The target is the bacterial CRISPR-associated endoribonuclease Cas2.

Target sequence: MPRSEHAFSGYKVVWLFAMFDLPVDDRAAKRNYVRFRNLLLDNGFSQMQYSVYARCCDSEQTADAHRDKIVRKLPRDGHVRLLMVTDRQFGKMEVYHGKTRAAPEPQPQQLQLF

Starting binder, the first working design: DELIDRLARALDDLERGPNDEEIFHTFMDALMEFVERNADSDEGGEEYSRILARFLALMARMMQ

Predicted starting complex, target first:
């Protein structure tokens, strides 16, 4: 069984970043900000600096699961950037403007049905 | 390569002022553009990897 786990041989640390610019100019906006921040904290993110949160994940599957939870509960307004990277490889970068996913620049993300 | 040079300079600035939101956004914009330009590749090259390792080490220190 010479490398049965070669796809994930050695533990690969995947960093998941959530960086956001959310309005805080009235009570509802502040409440939405706090709710989104609490969602990140409840999902094991740590604050890196103002409006920048990050989590180390021990696999791509774990990072994907947390990303999916965040995407399902995106705030209505503002911008949220989600970045998954390792120190060797590109991950994916997604940008959301409110509830609307920014189209990747004219590149075919075509057949995804999220 | 202008994009990788921009990323390297932005990282230098970020390491000098890691709590500056404007500097952070500048780095992230450069990083996002680099990732999108190479969207069909899983590999950023050696210089990218060195920049990313520095960035992630900085982020790990800030998590302390």
């Amino acid at each position: 069984m010479p490398r049965s786990e070669h796809a994930f041989s050695g533990y690969k640390v995947v960093w998941l970043f959530a960086m956001f610019d959310l309005p805080v100019d009235d009570r509802a906006a502040k409440r939405n900000y706090v709710r989104f921040r609490n969602l990140l904290l409840d999902n094991g993110f740590s604050q890196m600096q103002y409006s920048v949160y990050a989590r180390c994940c021990d696999s791509e599957q774990t990072a994907d699961a947390h990303r999916d939870k965040i995407v399902r509960k995106l705030p209505r307004d503002g911008h949220v950037r989600l970045l998954m990277v390792t120190d060797r490889q590109f991950g994916k970068m997604e940008v959301y403007h409110g509830k609307t996913r920014a189209a990747p620049e004219p590149q075919p993300q075509q057949l995804q049905l999220f | 390569d202008e994009l990788i040079d921009r990323l390297a300079r932005a990282l230098d600035d970020l390491e000098r002022g890691p709590n500056d939101e404007e500097i952070f956004h500048t780095f992230m914009d450069a990083l996002m553009e680099f990732v999108e330009r190479n969207a069909d590749s899983d590999e950023g090259g050696e210089e990218y990897s060195r920049i990313l390792a520095r960035f992630l080490a900085l982020m790990a220190r800030m998590m302390q």

Every structure and every binding effect discussed here comes from computation; none has been measured.

Tighter or looser binding after A39Y and L56N? Much looser, by prediction, so the working design stays as it is. Binder residue A39 sits in the loop after helix 2 and has no steady contact with the target. L56, on helix 3, is buried against target residues W15, V85, T86 and D87. With both substitutions the model no longer settles on a placement for the binder, so no new contacts can be read. A likely reason is that asparagine puts a polar group where leucine offered a greasy one, though A39Y changes too and the two effects can't be separated.

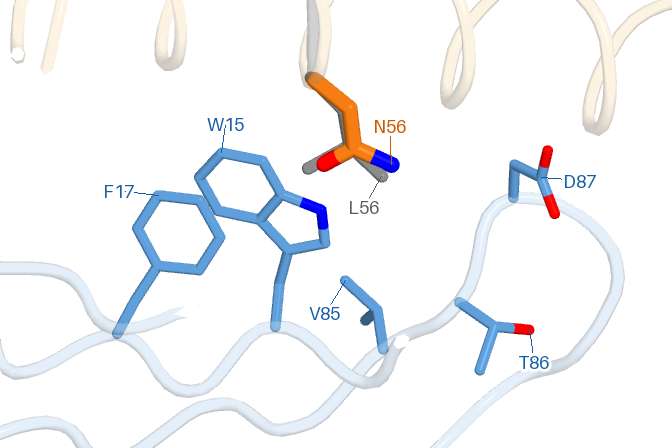
Close-up of L56N laid onto the earlier design's pose, with the old side chain gray, the new one orange and target residues W15, F17, V85, T86 and D87 blue. Here and below, any dashes link polar atoms that lie close in one sampled model; some don't hold up in repeat predictions, and the text doesn't count them.

Will G44P and A60R together let the binder engage the target more strongly? Yes, more strongly, the model predicts, and both substitutions are carried forward. In the loop between helices 2 and 3, G44 only grazes the target's R88 and F90, while P44 rests firmly against F90. On helix 3, A60 touches W15, and R60 still does. Elsewhere, L56 gives up its contact with D87. Proline's extra nonpolar surface probably suits the aromatic F90, but the step doesn't show how much each substitution contributes.

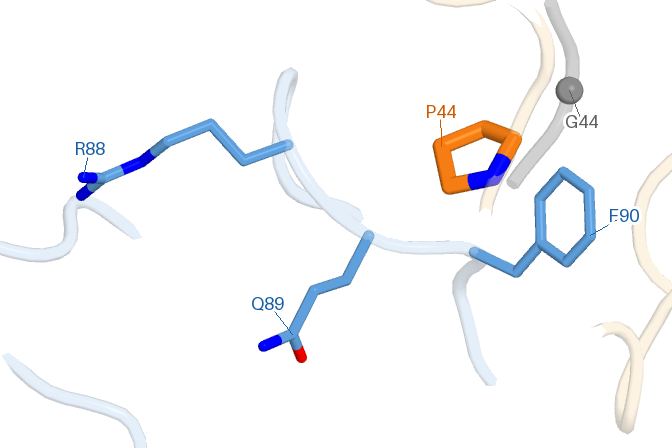
Close-up of G44P, with target residues R88, Q89 and F90.

Would D29N likely compromise the hold of the binder on the target? Unlikely; the predicted hold stays about the same, and the working design keeps D29. This helix 2 residue forms a salt bridge with the target's R81. Asparagine has no charge, and N29 merely grazes R81. Since losing the charge pair changes so little, the salt bridge probably adds little net binding here.

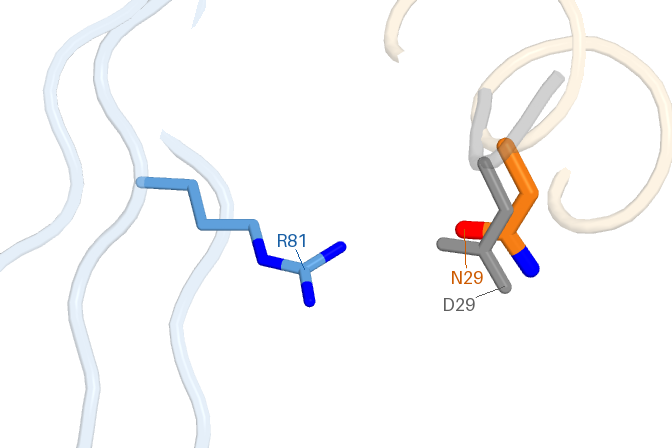
Close-up of D29N, with target residue R81.

Tighter or looser binding after E21W, E36Y and M59I? Looser, according to the model, so none of the three is kept. On helix 2, E21 lies against the target's Y50, but W21 only skims Q49. E36, further along the same helix, covers M93, and Y36 finds no steady partner. On helix 3, I59 keeps all of M59's contacts, with W15, F17 and M48. There are gains as well: N19's backbone hydrogen-bonds to Q49, and H25 reaches V52. The lost contacts at 21 and 36 probably outweigh these, but the step doesn't say which matters more.

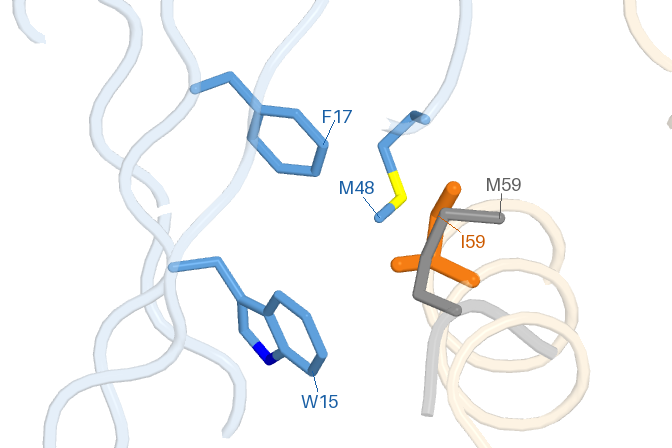
Close-up of M59I, with target residues W15, F17 and M48.

Will F24H and L52A let the binder engage the target more strongly? No, far less strongly, by prediction, and the working design is unchanged. F24 on helix 2 covers the target's M48, Q49 and V52; L52 on helix 3 covers V85, T86 and D87. With both replaced, the modelled binder has no dependable position on the target. Histidine is more polar than phenylalanine and alanine much smaller than leucine, so both probably cost nonpolar contact, in shares that remain unknown.

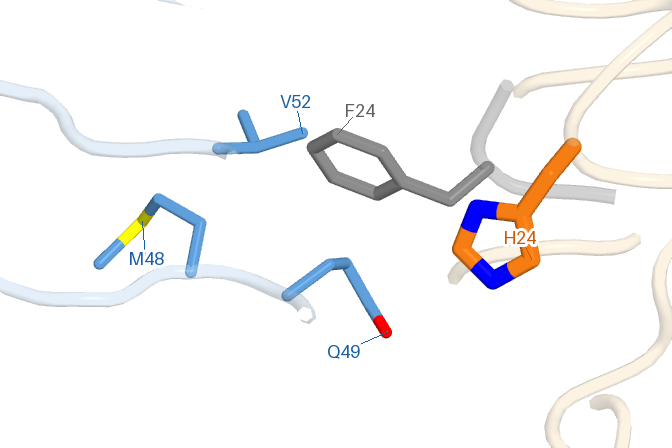
Close-up of F24H laid onto the earlier design's pose, with target residues M48, Q49 and V52.

Would E36R likely compromise the hold of the binder on the target? Yes, the model expects a weaker hold, and E36 stays. This is a lone substitution on helix 2, so the effect belongs to it. Both E36 and R36 lie against the target's M93, so that contact doesn't explain the drop. Charge may: arginine replaces a negative side chain with a positive one, and M93's neighbor in the target chain is the positive K92.

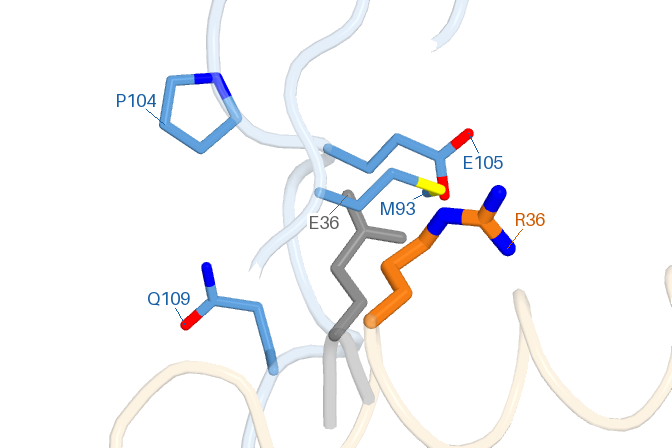
Close-up of E36R, with target residues M93, P104, E105 and Q109.

Tighter or looser binding after N19H and D29N? Neither, really, as far as the model can tell, so the working design keeps N19 and D29. Residue 19, in the loop before helix 2, only skims the target's Q49, whether it is asparagine or histidine. At position 29 the salt bridge to R81 disappears, and this time N29 has no steady contact at all. The result agrees with the earlier test of D29N alone: the charge pair seems dispensable.

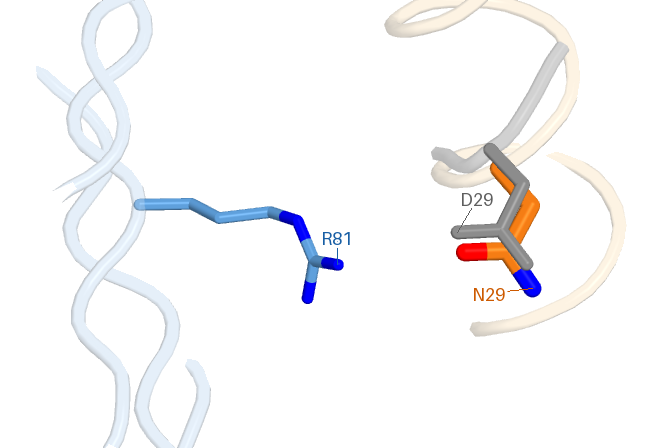
Close-up of D29N, with target residue R81.

Will A53N let the binder engage the target more strongly? No, less strongly, by prediction, and A53 is retained. This helix 3 residue lies at the edge of the interface, where it just touches the target's D87. N53 does the same, so the listed contacts don't explain the loss. Asparagine is larger and more polar than alanine, and this spot may tolerate neither change well.

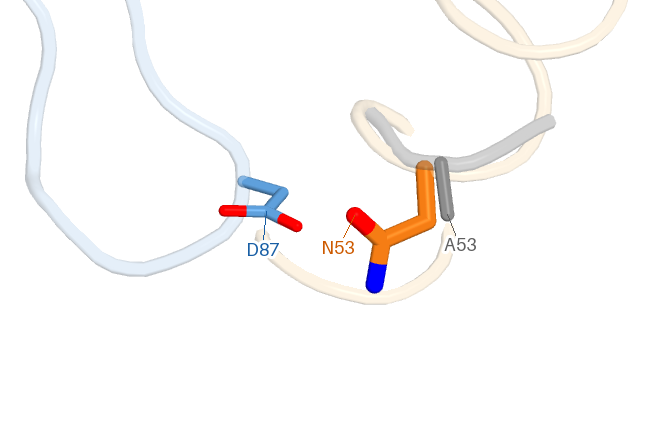
Close-up of A53N, with target residue D87.

Would E21I and M32Q likely compromise the hold of the binder on the target? Yes, severely, the model predicts, and both are dropped. E21 rests on the target's Y50, and M32, further along helix 2, covers M19, R81 and M93. After the substitutions no trustworthy placement remains. The swap at 32 trades a nonpolar side chain for a polar one against two target methionines, which is a plausible cause, but E21I could share the blame.

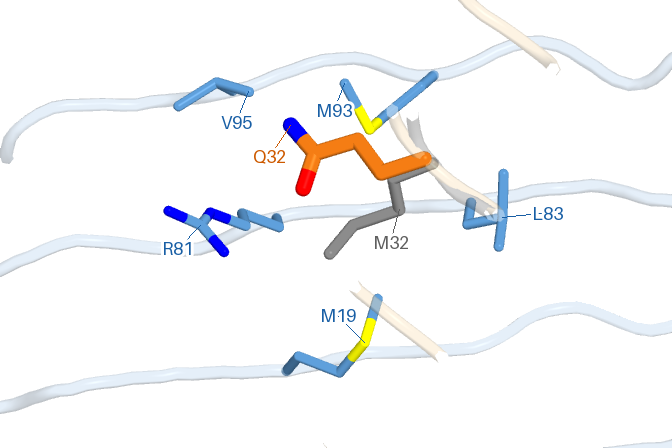
Close-up of M32Q laid onto the earlier design's pose, with target residues M19, R81, L83, M93 and V95.

Tighter or looser binding after G17N, E21Q and D29N? Tighter, in the model's estimate, and all three enter the working design. Residue 17, in the loop before helix 2, has no steady target contact before or after. Q21 keeps E21's contact with Y50 and adds Q49. N29 replaces the salt bridge to R81 with a hydrogen bond. Elsewhere, H25 gains M19 and V52, and L56 gains V85. D29N without the other two made little difference, so the gain probably needs more than that substitution. An uncharged, polar glutamine may suit Q49 and Y50, though E21Q is never tested by itself.

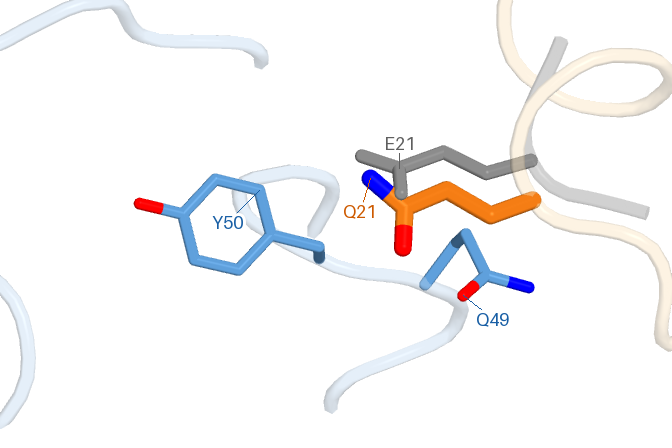
Close-up of E21Q, with target residues Q49 and Y50.

Will E43D and M62L let the binder engage the target more strongly? No, far less strongly, according to the prediction, so E43 and M62 remain. In the loop between helices 2 and 3, E43 grazes the target's F90, and the shorter D43 loses even that. On helix 3, M62 and L62 both just reach M48. Elsewhere M59 gains M48, while Q21 loses Y50 and L56 loses V85. Those losses point the right way, but they hardly account for so large a drop.

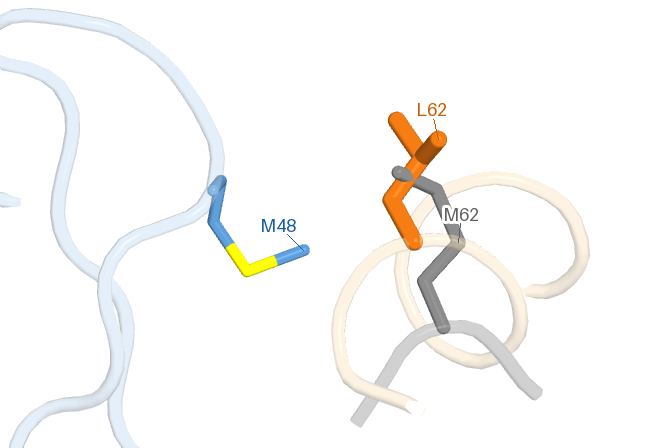
Close-up of M62L, with target residue M48.

Would E43L, L52M and F55V likely compromise the hold of the binder on the target? Yes, heavily, by prediction, and the working design stands. E43 brushes the target's F90; on helix 3, L52 covers V85 and F55 covers F17. With all three changed, the model can't place the binder reliably. Valine is smaller than phenylalanine and lacks its ring, so F17 probably loses an aromatic partner, but the other two substitutions may matter as much.

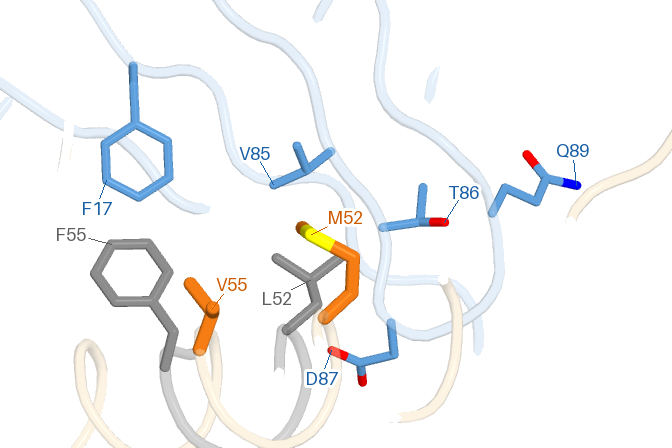
Close-up of L52M and F55V laid onto the earlier design's pose, with target residues F17, V85, T86, D87 and Q89.

Tighter or looser binding after F24M, F34Y and P44M? Looser, the model suggests, and none is adopted. On helix 2, F24 covers the target's M48, Q49 and V52, whereas M24 keeps only Q49. F34 lies on F90, and Y34 has no steady contact. In the loop, P44 touches Q89 and F90, and M44 keeps just F90. P18's backbone gains a hydrogen bond to Q49, and M59 gains M48. The lost nonpolar and aromatic contact probably costs more than these additions bring.

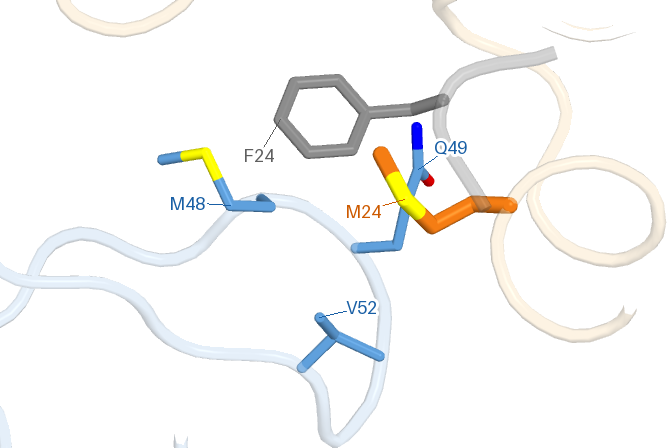
Close-up of F24M, with target residues M48, Q49 and V52.

Will E36I and E43F let the binder engage the target more strongly? No, far less strongly, the model predicts, and both glutamates stay. E36 lies against the target's M93, and E43 skims F90. Nonpolar replacements might be expected to like such partners, yet the binder loses its dependable modelled position. Both substitutions remove a negative charge, which may be part of the trouble, but the contacts don't settle it.

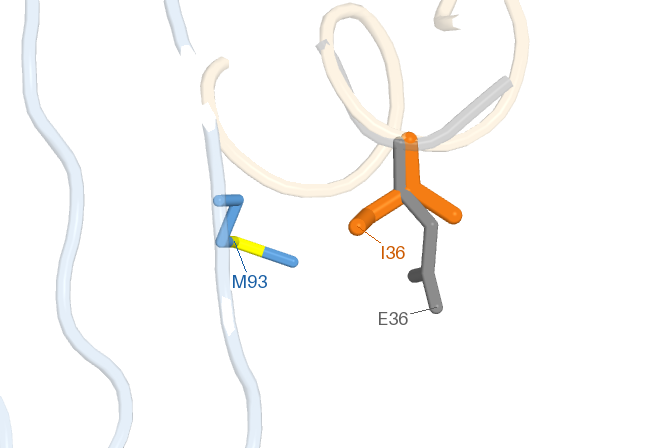
Close-up of E36I laid onto the earlier design's pose, with target residue M93.

Would F24Q, P44W and L56S likely compromise the hold of the binder on the target? Yes, badly, by prediction, so the working design keeps F24, P44 and L56. F24 covers the target's M48, Q49 and V52; P44 touches Q89 and F90; L56 covers W15, F17, V85 and D87. The changed binder has no reliable placement. Glutamine and serine are both polar replacements for nonpolar side chains, a probable cause, though P44W can't be cleared.

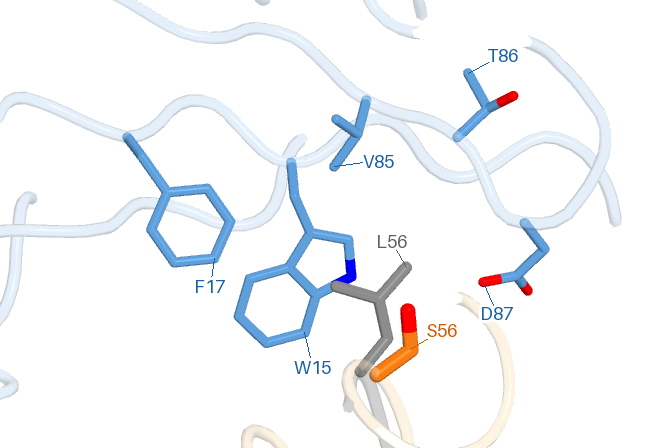
Close-up of L56S laid onto the earlier design's pose, with target residues W15, F17, V85, T86 and D87.

Tighter or looser binding after V35F and F55M? Much looser, in the model's view, and neither is kept. V35 on helix 2 fits against the target's L83, G91 and K92, and F55 on helix 3 against F17. Once both change, the predicted pose is lost. Phenylalanine may be too bulky at 35, and methionine gives F17 no ring to meet, but the step can't divide the blame.

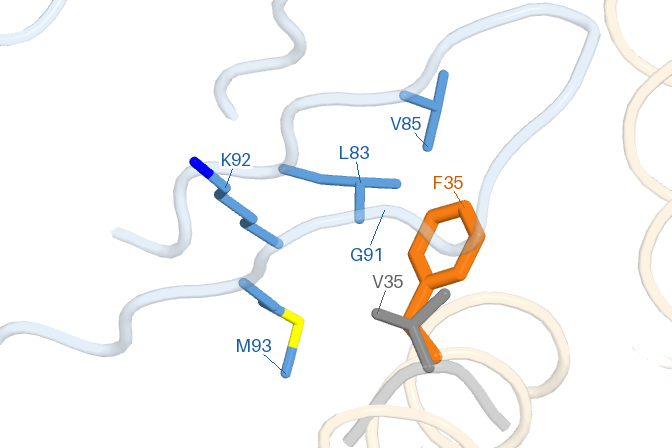
Close-up of V35F laid onto the earlier design's pose, with target residues L83, V85, G91, K92 and M93.

Will N29Y let the binder engage the target more strongly? Yes, more strongly, the model predicts, and Y29 joins the working design. On helix 2, N29 hydrogen-bonds to the target's R81; Y29 instead lies against both R81 and M19. Around it, H25 trades V52 for Y50, M28 gains V52, M59 gains M48, and L56 loses V85. Tyrosine's larger aromatic surface probably explains the new contact with M19, and as the only substitution it owns the result.

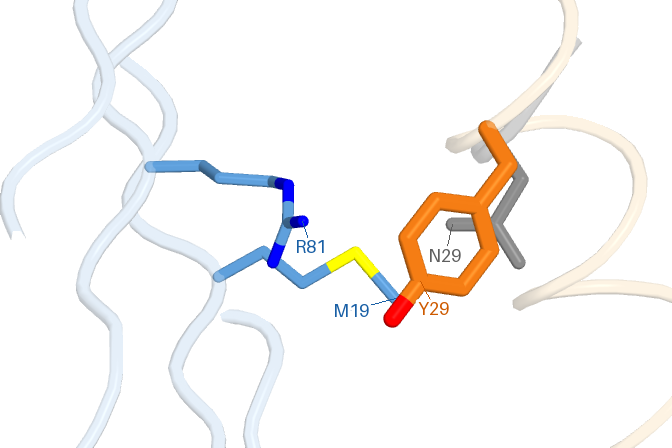
Close-up of N29Y, with target residues M19 and R81.

The working design is now the overall best, predicted to bind far better than the starting binder. It carries G17N, E21Q, N29Y (from D29), G44P and A60R.

Final binder: DELIDRLARALDDLERNPNDQEIFHTFMYALMEFVERNADSDEPGEEYSRILARFLALMRRMMQ

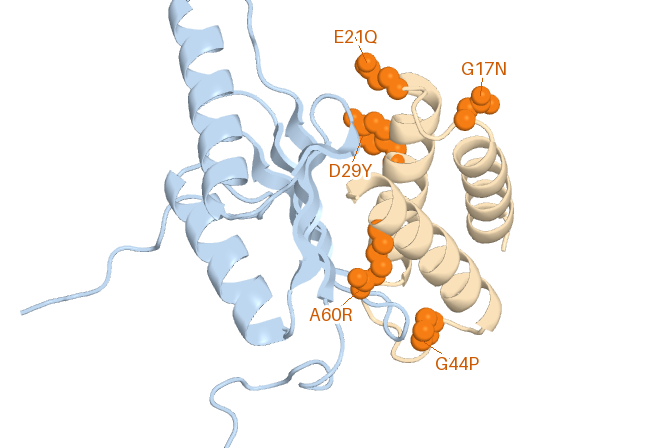
The whole final complex, with the target pale blue, the binder pale orange, and the side chains that differ from the start as orange spheres.

What does this target want from a binder? The predictions favor two helices that present mostly nonpolar side chains. On helix 3, L52, F55, L56, M59 and M63 meet the target's V85, F17, W15 and M48. On helix 2, F24, M28, L31, M32 and V35 cover a strip that includes V52, M19, L83 and M93. Every step that alters F24, L52, F55 or L56 is predicted to weaken binding, so keeping them is the safer choice, although each was changed only alongside others. M32 and V35 carry the same caution from one combined step each.

The target's F90 favors a cluster of neighbors, among them F34, N38, P44 and Y48, whose side chain also hydrogen-bonds to F90's backbone. Proline at 44 comes with a predicted gain, and both later replacements come with losses, always in company. At 29, a broad aromatic side chain that reaches M19 and R81 does better than either aspartate or asparagine. At 21, glutamine appears in the improved combination, while tryptophan and isoleucine appear in weakened ones.

The predictions advise against polar replacements in the nonpolar core and against arginine at 36, where glutamate is best left alone. They also favor keeping A53 small and E43 unchanged, even though the contacts at those two positions are too slight to say why.